Engineer: The target is the ribonuclease VapC from Pseudomonadota: MLRYMLDTNICIALLKGRAQKLQNRCNEEAAGLCISSITLYELQTGVEKSRMRVKSQALLHALLANLPVTGFDEAAAVHSGEIRGHLEKQGTPIGPCDTLIAGHARSTGLIIVTDNEKEFRRVDGLIVENWLRV

The starting design is an 86-residue minibinder: MEEKKNKFLKQLEEINKQMEELEEKMQKIAEKHEKRYEEIKENGGAPEEGENNLDDFIQLVAYDKAYEELSEKREKLIEKAKKEFQ

Where do they meet?

Analyst: Two binder helices and their connecting loop cover a mostly helical site. The first helix lies against target His61, Ala62, Leu64, Ala65 and Asn66, while the loop reaches Cys26, Asn27 and Ala30. The second helix meets a hydrophobic patch of target Leu14, Leu15, Leu59 and Leu63, with Lys55 further along. All structures and binding effects here come from computation, and none is measured.

Engineer: Call the best design so far the parent. What do the binder mutations L54I and D55S do to it?

Analyst: The result is inferior by the score. In the loop, binder Leu54 touches target Cys26 and Asn66, whereas isoleucine touches Cys26 and Asn27. At the start of the second helix, Asp55 hydrogen-bonds to target Asn27, and serine does so only through backbone. Either change could loosen this corner.

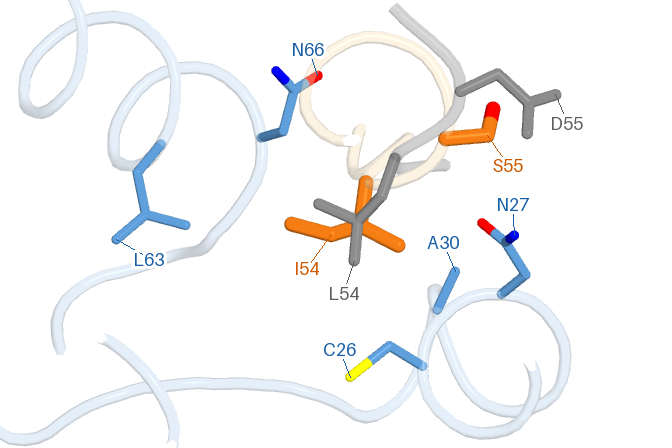
L54I and D55S near target Cys26, Asn27 and Asn66, with old side chains gray, new ones orange and target residues blue. The close-ups each come from a single predicted structure, whose polar contacts are dashed; the description keeps to bonds found in a majority of the models.

Engineer: How about R36L with L60F?

Analyst: By the score, that pair is inferior. Leucine at 36, in the first helix, still rests on target Ala65 but cannot make arginine's hydrogen bond to its backbone. Phenylalanine at 60, in the second helix, extends leucine's contact with target Leu59 to Ala58 and Ala62. The lost bond may outweigh the added contact, or the ring may fit awkwardly.

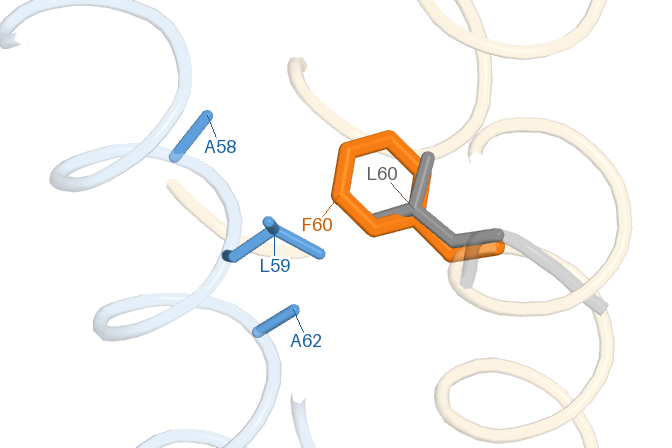
L60F beside target Ala58, Leu59 and Ala62.

Engineer: And F57L with D64G, both in the second helix?

Analyst: This variant is inferior by the score. Binder Phe57 spans target Leu14, Leu15, Ala62 and Leu63, while leucine reaches only the latter two. Glycine gives up Asp64's salt bridge to target Lys55 and tends to destabilize helices. This round cannot separate those costs.

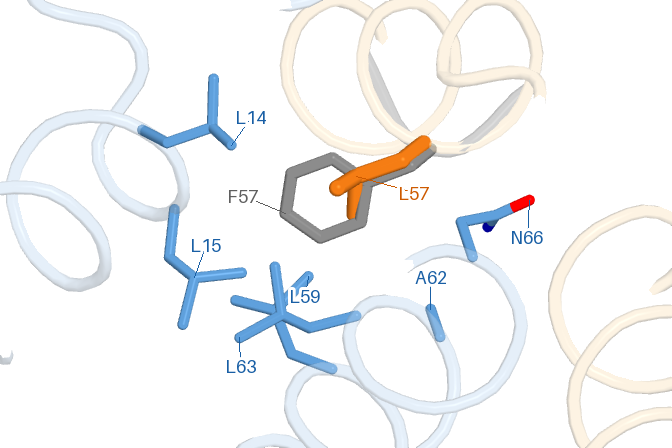
F57L among target Leu14, Leu15, Ala62 and Leu63.

Engineer: What comes of R36K and D64F?

Analyst: They give a design that is superior by the score, and it becomes the parent. Lysine keeps arginine's contacts with target Ala65 and adds a hydrogen bond to Asn66. Phe64 trades the salt bridge for nonpolar contact with target Met52, Lys55 and Leu59. Binder Glu68 also loses its bridge to Lys55, but Glu23 forms one, and Met26 settles against that lysine. Covering Lys55 while still pairing its charge plausibly helps, though neither mutation can take sole credit.

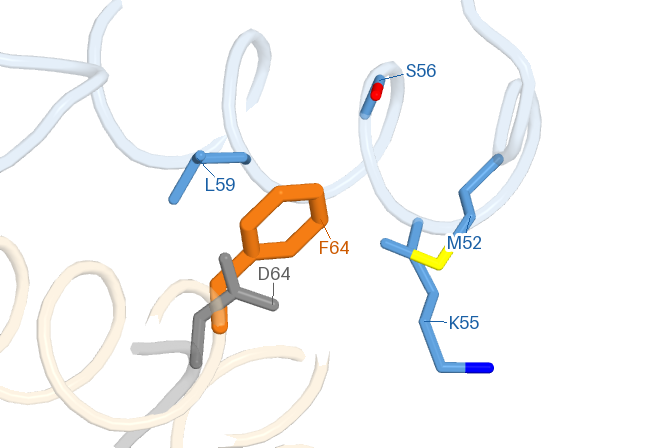
D64F against target Met52, Lys55 and Leu59.

Engineer: From that parent, what about E23D and V61H?

Analyst: The score rates this far inferior. In the first helix, the shorter Asp23 keeps the salt bridge to target Lys55 but loses glutamate's packing. In the second, Val61 sits on target Leu15 and Leu59; histidine retains both and hydrogen-bonds to the backbone of Leu15 and Lys16. The contacts hardly explain so large a drop, although burying a polar ring among leucines may be costly.

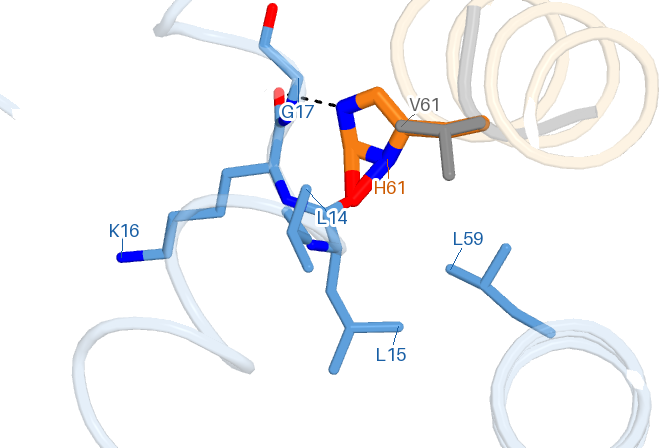
V61H next to target Leu15, Lys16 and Leu59.

Engineer: What happens with N52V and F57Y?

Analyst: This one is far inferior by the score. In the parent, binder Asn52 in the loop touches target Ala30, and Phe57 occupies the leucine patch. The variant has no reliably predicted binding arrangement, so its contacts are unknown. Tyrosine's hydroxyl might be unwelcome in that patch, or valine might distort the loop.

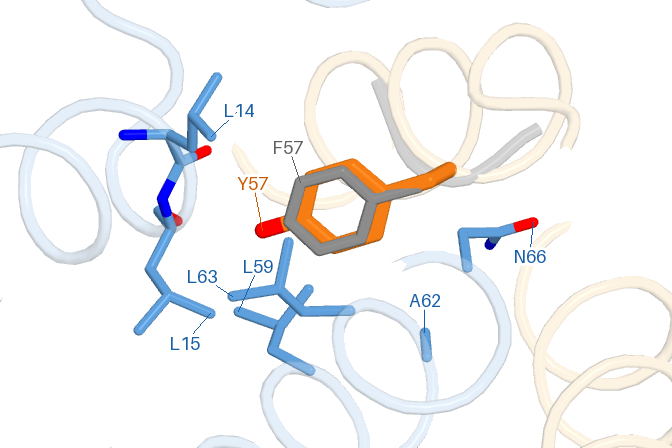
F57Y with target Leu14, Leu15, Leu59 and Leu63.

Engineer: How do F64W and E68S fare in the second helix?

Analyst: Together they are inferior by the score. Tryptophan meets the same target residues as phenylalanine, while serine only grazes target Met52, which Glu68 lies against. Binder Glu23 and Met26 stop packing against target Lys55, and Tyr67 leaves Met52. The larger ring may crowd its neighbors, but the serine could contribute too.

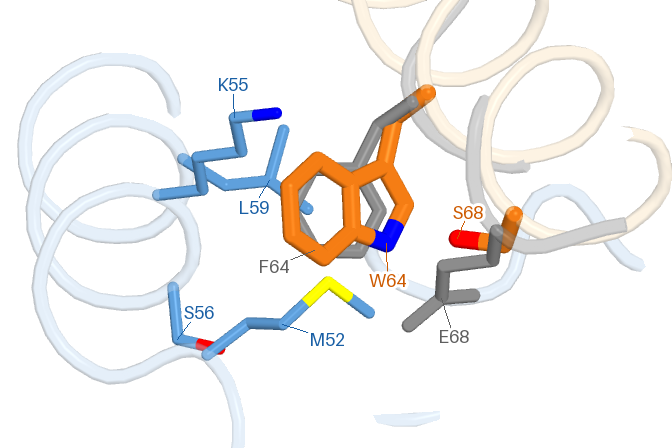
F64W near target Met52, Lys55 and Leu59.

Engineer: And I40V with F64N?

Analyst: The score comes out about level, so the parent stays. Valine at 40, in the first helix, preserves isoleucine's contact with target Ala65. Asn64 loses target Met52 and merely brushes Lys55 and Leu59, and binder Glu23 loses its salt bridge. The contacts do not explain this tolerance, which cautions against calling the ring or the bridge essential.

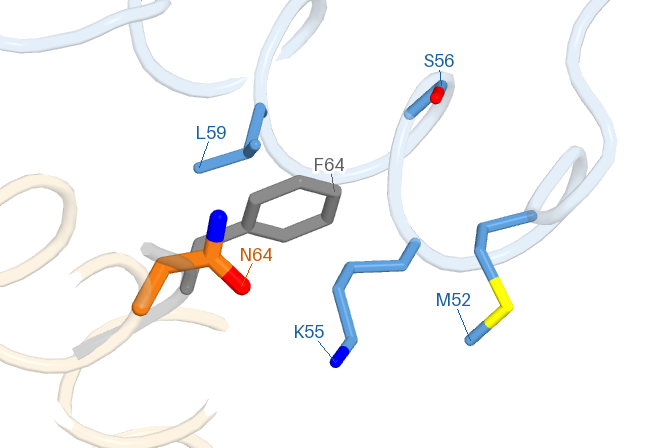
F64N beside target Met52, Lys55 and Leu59.

Engineer: Where do Y37H and E75N lead?

Analyst: To a design that is inferior by the score. In the first helix, histidine keeps Tyr37's contacts with target His61 and Leu64 and adds Ala65. Far along the second helix, neutral asparagine loses Glu75's salt bridge to target Arg51. That lost charge pair is one possible cause, and the smaller, more polar ring at 37 is another.

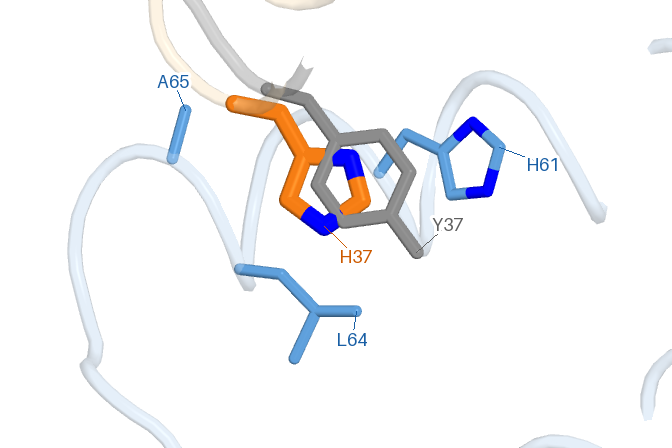
Y37H against target His61, Leu64 and Ala65.

Engineer: What about K36F with N53M?

Analyst: That combination is inferior by the score. Phenylalanine stays on target Ala65 but forfeits lysine's hydrogen bonds to Ala65 and Asn66. In the loop, Asn53 hardly meets the target, while Met53 makes a backbone hydrogen bond to Asn66. Binder Leu54 switches its own backbone bond from target Asn27 to Asn66. As with R36L, losing a donor at 36 may hurt, though the altered loop clouds that reading.

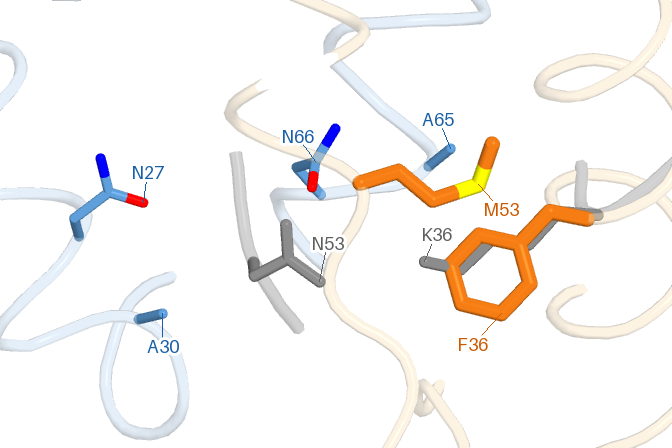
K36F and N53M near target Asn27, Ala65 and Asn66.

Engineer: What do K28P and H33Q do in the first helix?

Analyst: They are superior by the score, and both carry forward into the new parent. Neither lysine nor proline at 28 has a lasting target contact. Gln33 keeps histidine's contact with target Ala62 and hydrogen bond to Asn66, but lets go of Ala65. Binder Tyr37 now touches that alanine, and Lys36 loses its bond to the alanine's backbone. The gain has no clear explanation in these contacts. Proline usually disrupts helices, so a shift in the helix is conceivable.

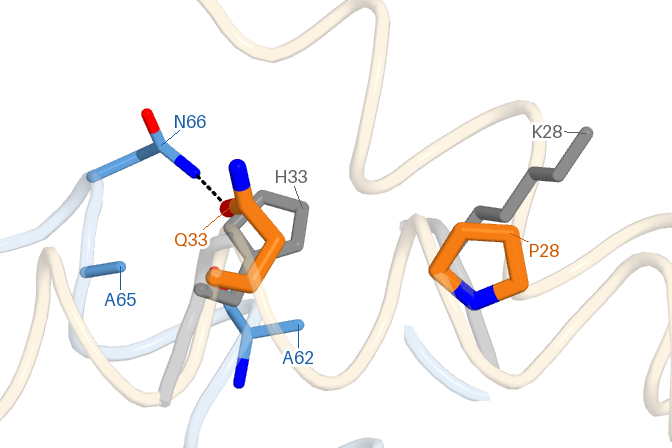
H33Q and K28P, with target Ala62, Ala65 and Asn66.

Engineer: Suppose F57L is paired with K65R.

Analyst: By the score there is little difference, and the parent is kept. Leu57 holds target Ala62 and Leu63 but loses Leu14, Leu15 and Leu59. Further along the second helix, Arg65 lies against target Lys16, which binder Lys65 scarcely reaches. Arginine may compensate, or leucine may be adequate, which would point to D64G as the earlier pairing's problem.

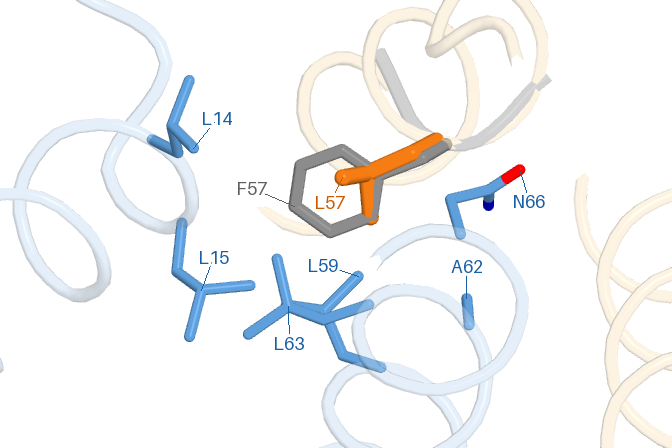
F57L facing target Leu14, Leu15, Leu59, Ala62 and Leu63.

Engineer: And Y37V with L60V?

Analyst: That design is far inferior by the score. Val37 touches target His61, Leu64 and Ala65 just as tyrosine does, while Val60 moves from target Leu59 to Ala62. Binder Glu23 loses target Lys55, and Asn52 loses Ala30, despite some new contacts elsewhere. Valine is smaller and favors helices less than either original residue, so thinner packing or less stable helices could be responsible.

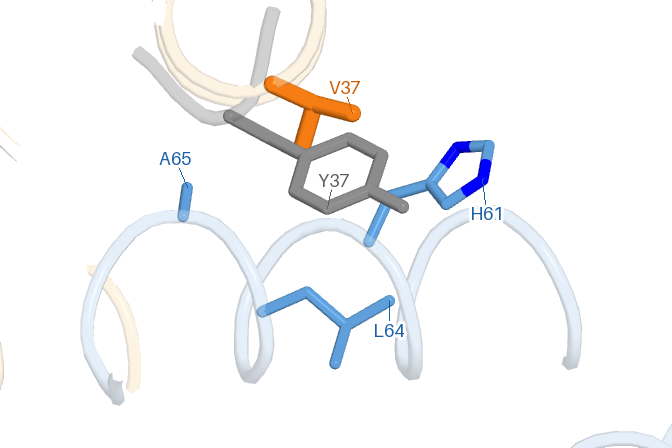
Y37V beside target His61, Leu64 and Ala65.

Engineer: How does N53S with Y67L compare?

Analyst: It is inferior by the score. Ser53, like asparagine, makes only marginal contact with target Asn27 and Asn66. In the second helix, Leu67 retains tyrosine's contacts with target Met52 and Lys55, but binder Glu68 slips off Met52. Tyrosine may cover this end better, though the evidence is thin.

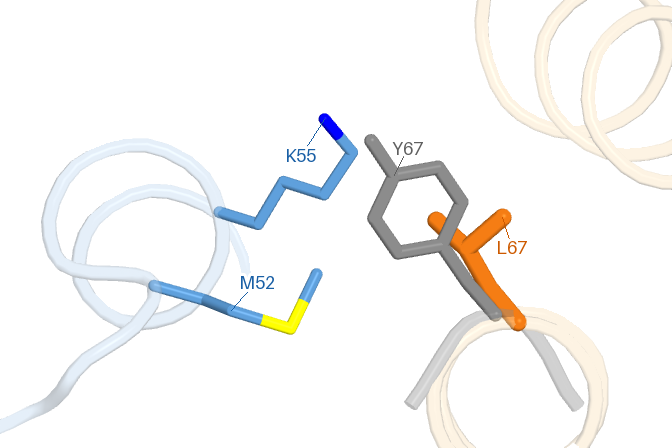
Y67L next to target Met52 and Lys55.

Engineer: What about E51W and E84K?

Analyst: The score is essentially unchanged, so neither is adopted. Binder Glu51 in the loop has no stable target contact, whereas tryptophan lies across target Ala65, Asn66, Leu67 and Pro68. Binder Pro47, however, loses Pro68, so the ring may partly replace existing contact. Position 84, near the binder's end, stays off the interface with either charge.

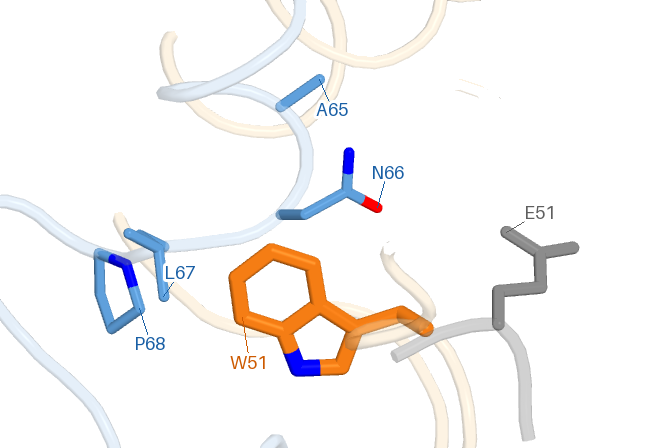
E51W along target Ala65, Asn66, Leu67 and Pro68.

Engineer: And A30M with I58L?

Analyst: That pair roughly ties by the score, leaving the parent in place. Methionine in the first helix reaches target Ala58, which binder Ala30 does not. In the second helix, Leu58 touches target Gln23 as isoleucine does. Binder Asn52 loses its contact with target Ala30, perhaps offsetting any benefit.

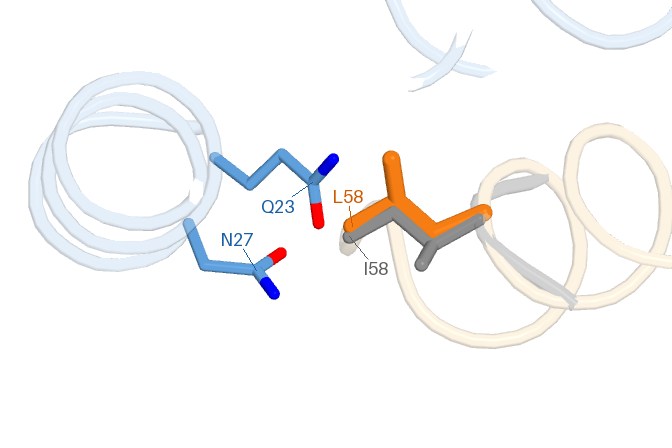
I58L near target Gln23 and Asn27.

Engineer: What is the effect of E51K and F57I?

Analyst: The variant is inferior by the score. Lys51 stays clear of the target, as glutamate does. Ile57 keeps target Ala62 and Leu63 and gains Asn66, but gives up Leu14, Leu15 and Leu59. The loop's contacts shift too, with binder Pro47 gaining some and Leu54 leaving Asn66. Since leucine loses the same patch in a level round, isoleucine's branching or the charge reversal at 51 may matter more than reach alone.

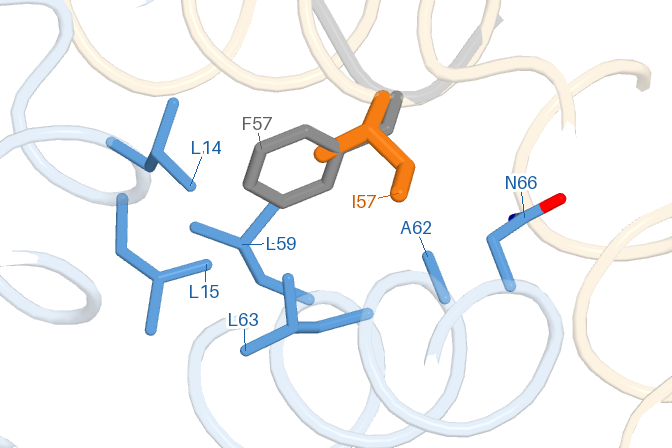
F57I among target Leu14, Leu15, Ala62, Leu63 and Asn66.

Engineer: Which design stands best overall?

Analyst: The one carrying K28P, H33Q, R36K and D64F, which is far superior to the start by the score and has a confidently predicted interface: MEEKKNKFLKQLEEINKQMEELEEKMQPIAEKQEKKYEEIKENGGAPEEGENNLDDFIQLVAYFKAYEELSEKREKLIEKAKKEFQ

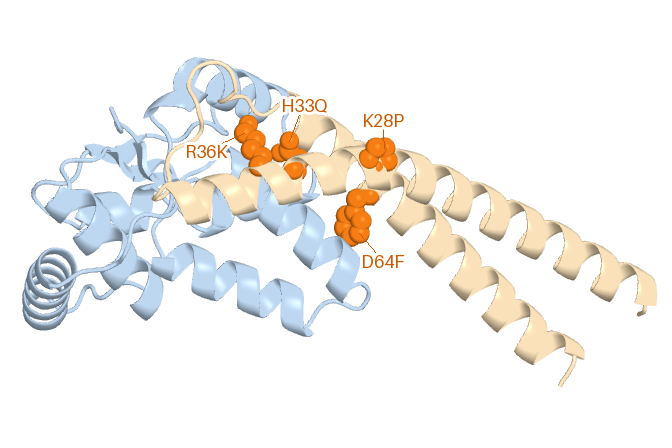
The final complex, with the target pale blue, the binder pale orange and side chains differing from the start as orange spheres.

Engineer: So what does this target want from a binder?

Analyst: The predictions favor a hydrophobic center, with binder Phe57, Leu60 and Val61 over the target's leucine patch. Along target His61 to Asn66, they favor the ring of binder Tyr37 and hydrogen-bonding side chains such as Gln33, Glu34 and Lys36. Binder Leu54 and Asp55 hold target Asn27. At the other end, binder Phe64 and Tyr67 cover target Met52 and Lys55, while Glu23 and Glu75 pair with target Lys55 and Arg51. There is some latitude, since designs with Leu57 or Asn64 can score level.

The predictions disfavor designs with nonpolar residues at 36, polar rings at 57 or 61, valines at 37 and 60, or glycine or tryptophan at 64. Extra bulk at binder positions 30 and 51 brings no evident predicted gain. Every mutation comes paired with another, so these preferences are inferences about predicted binding.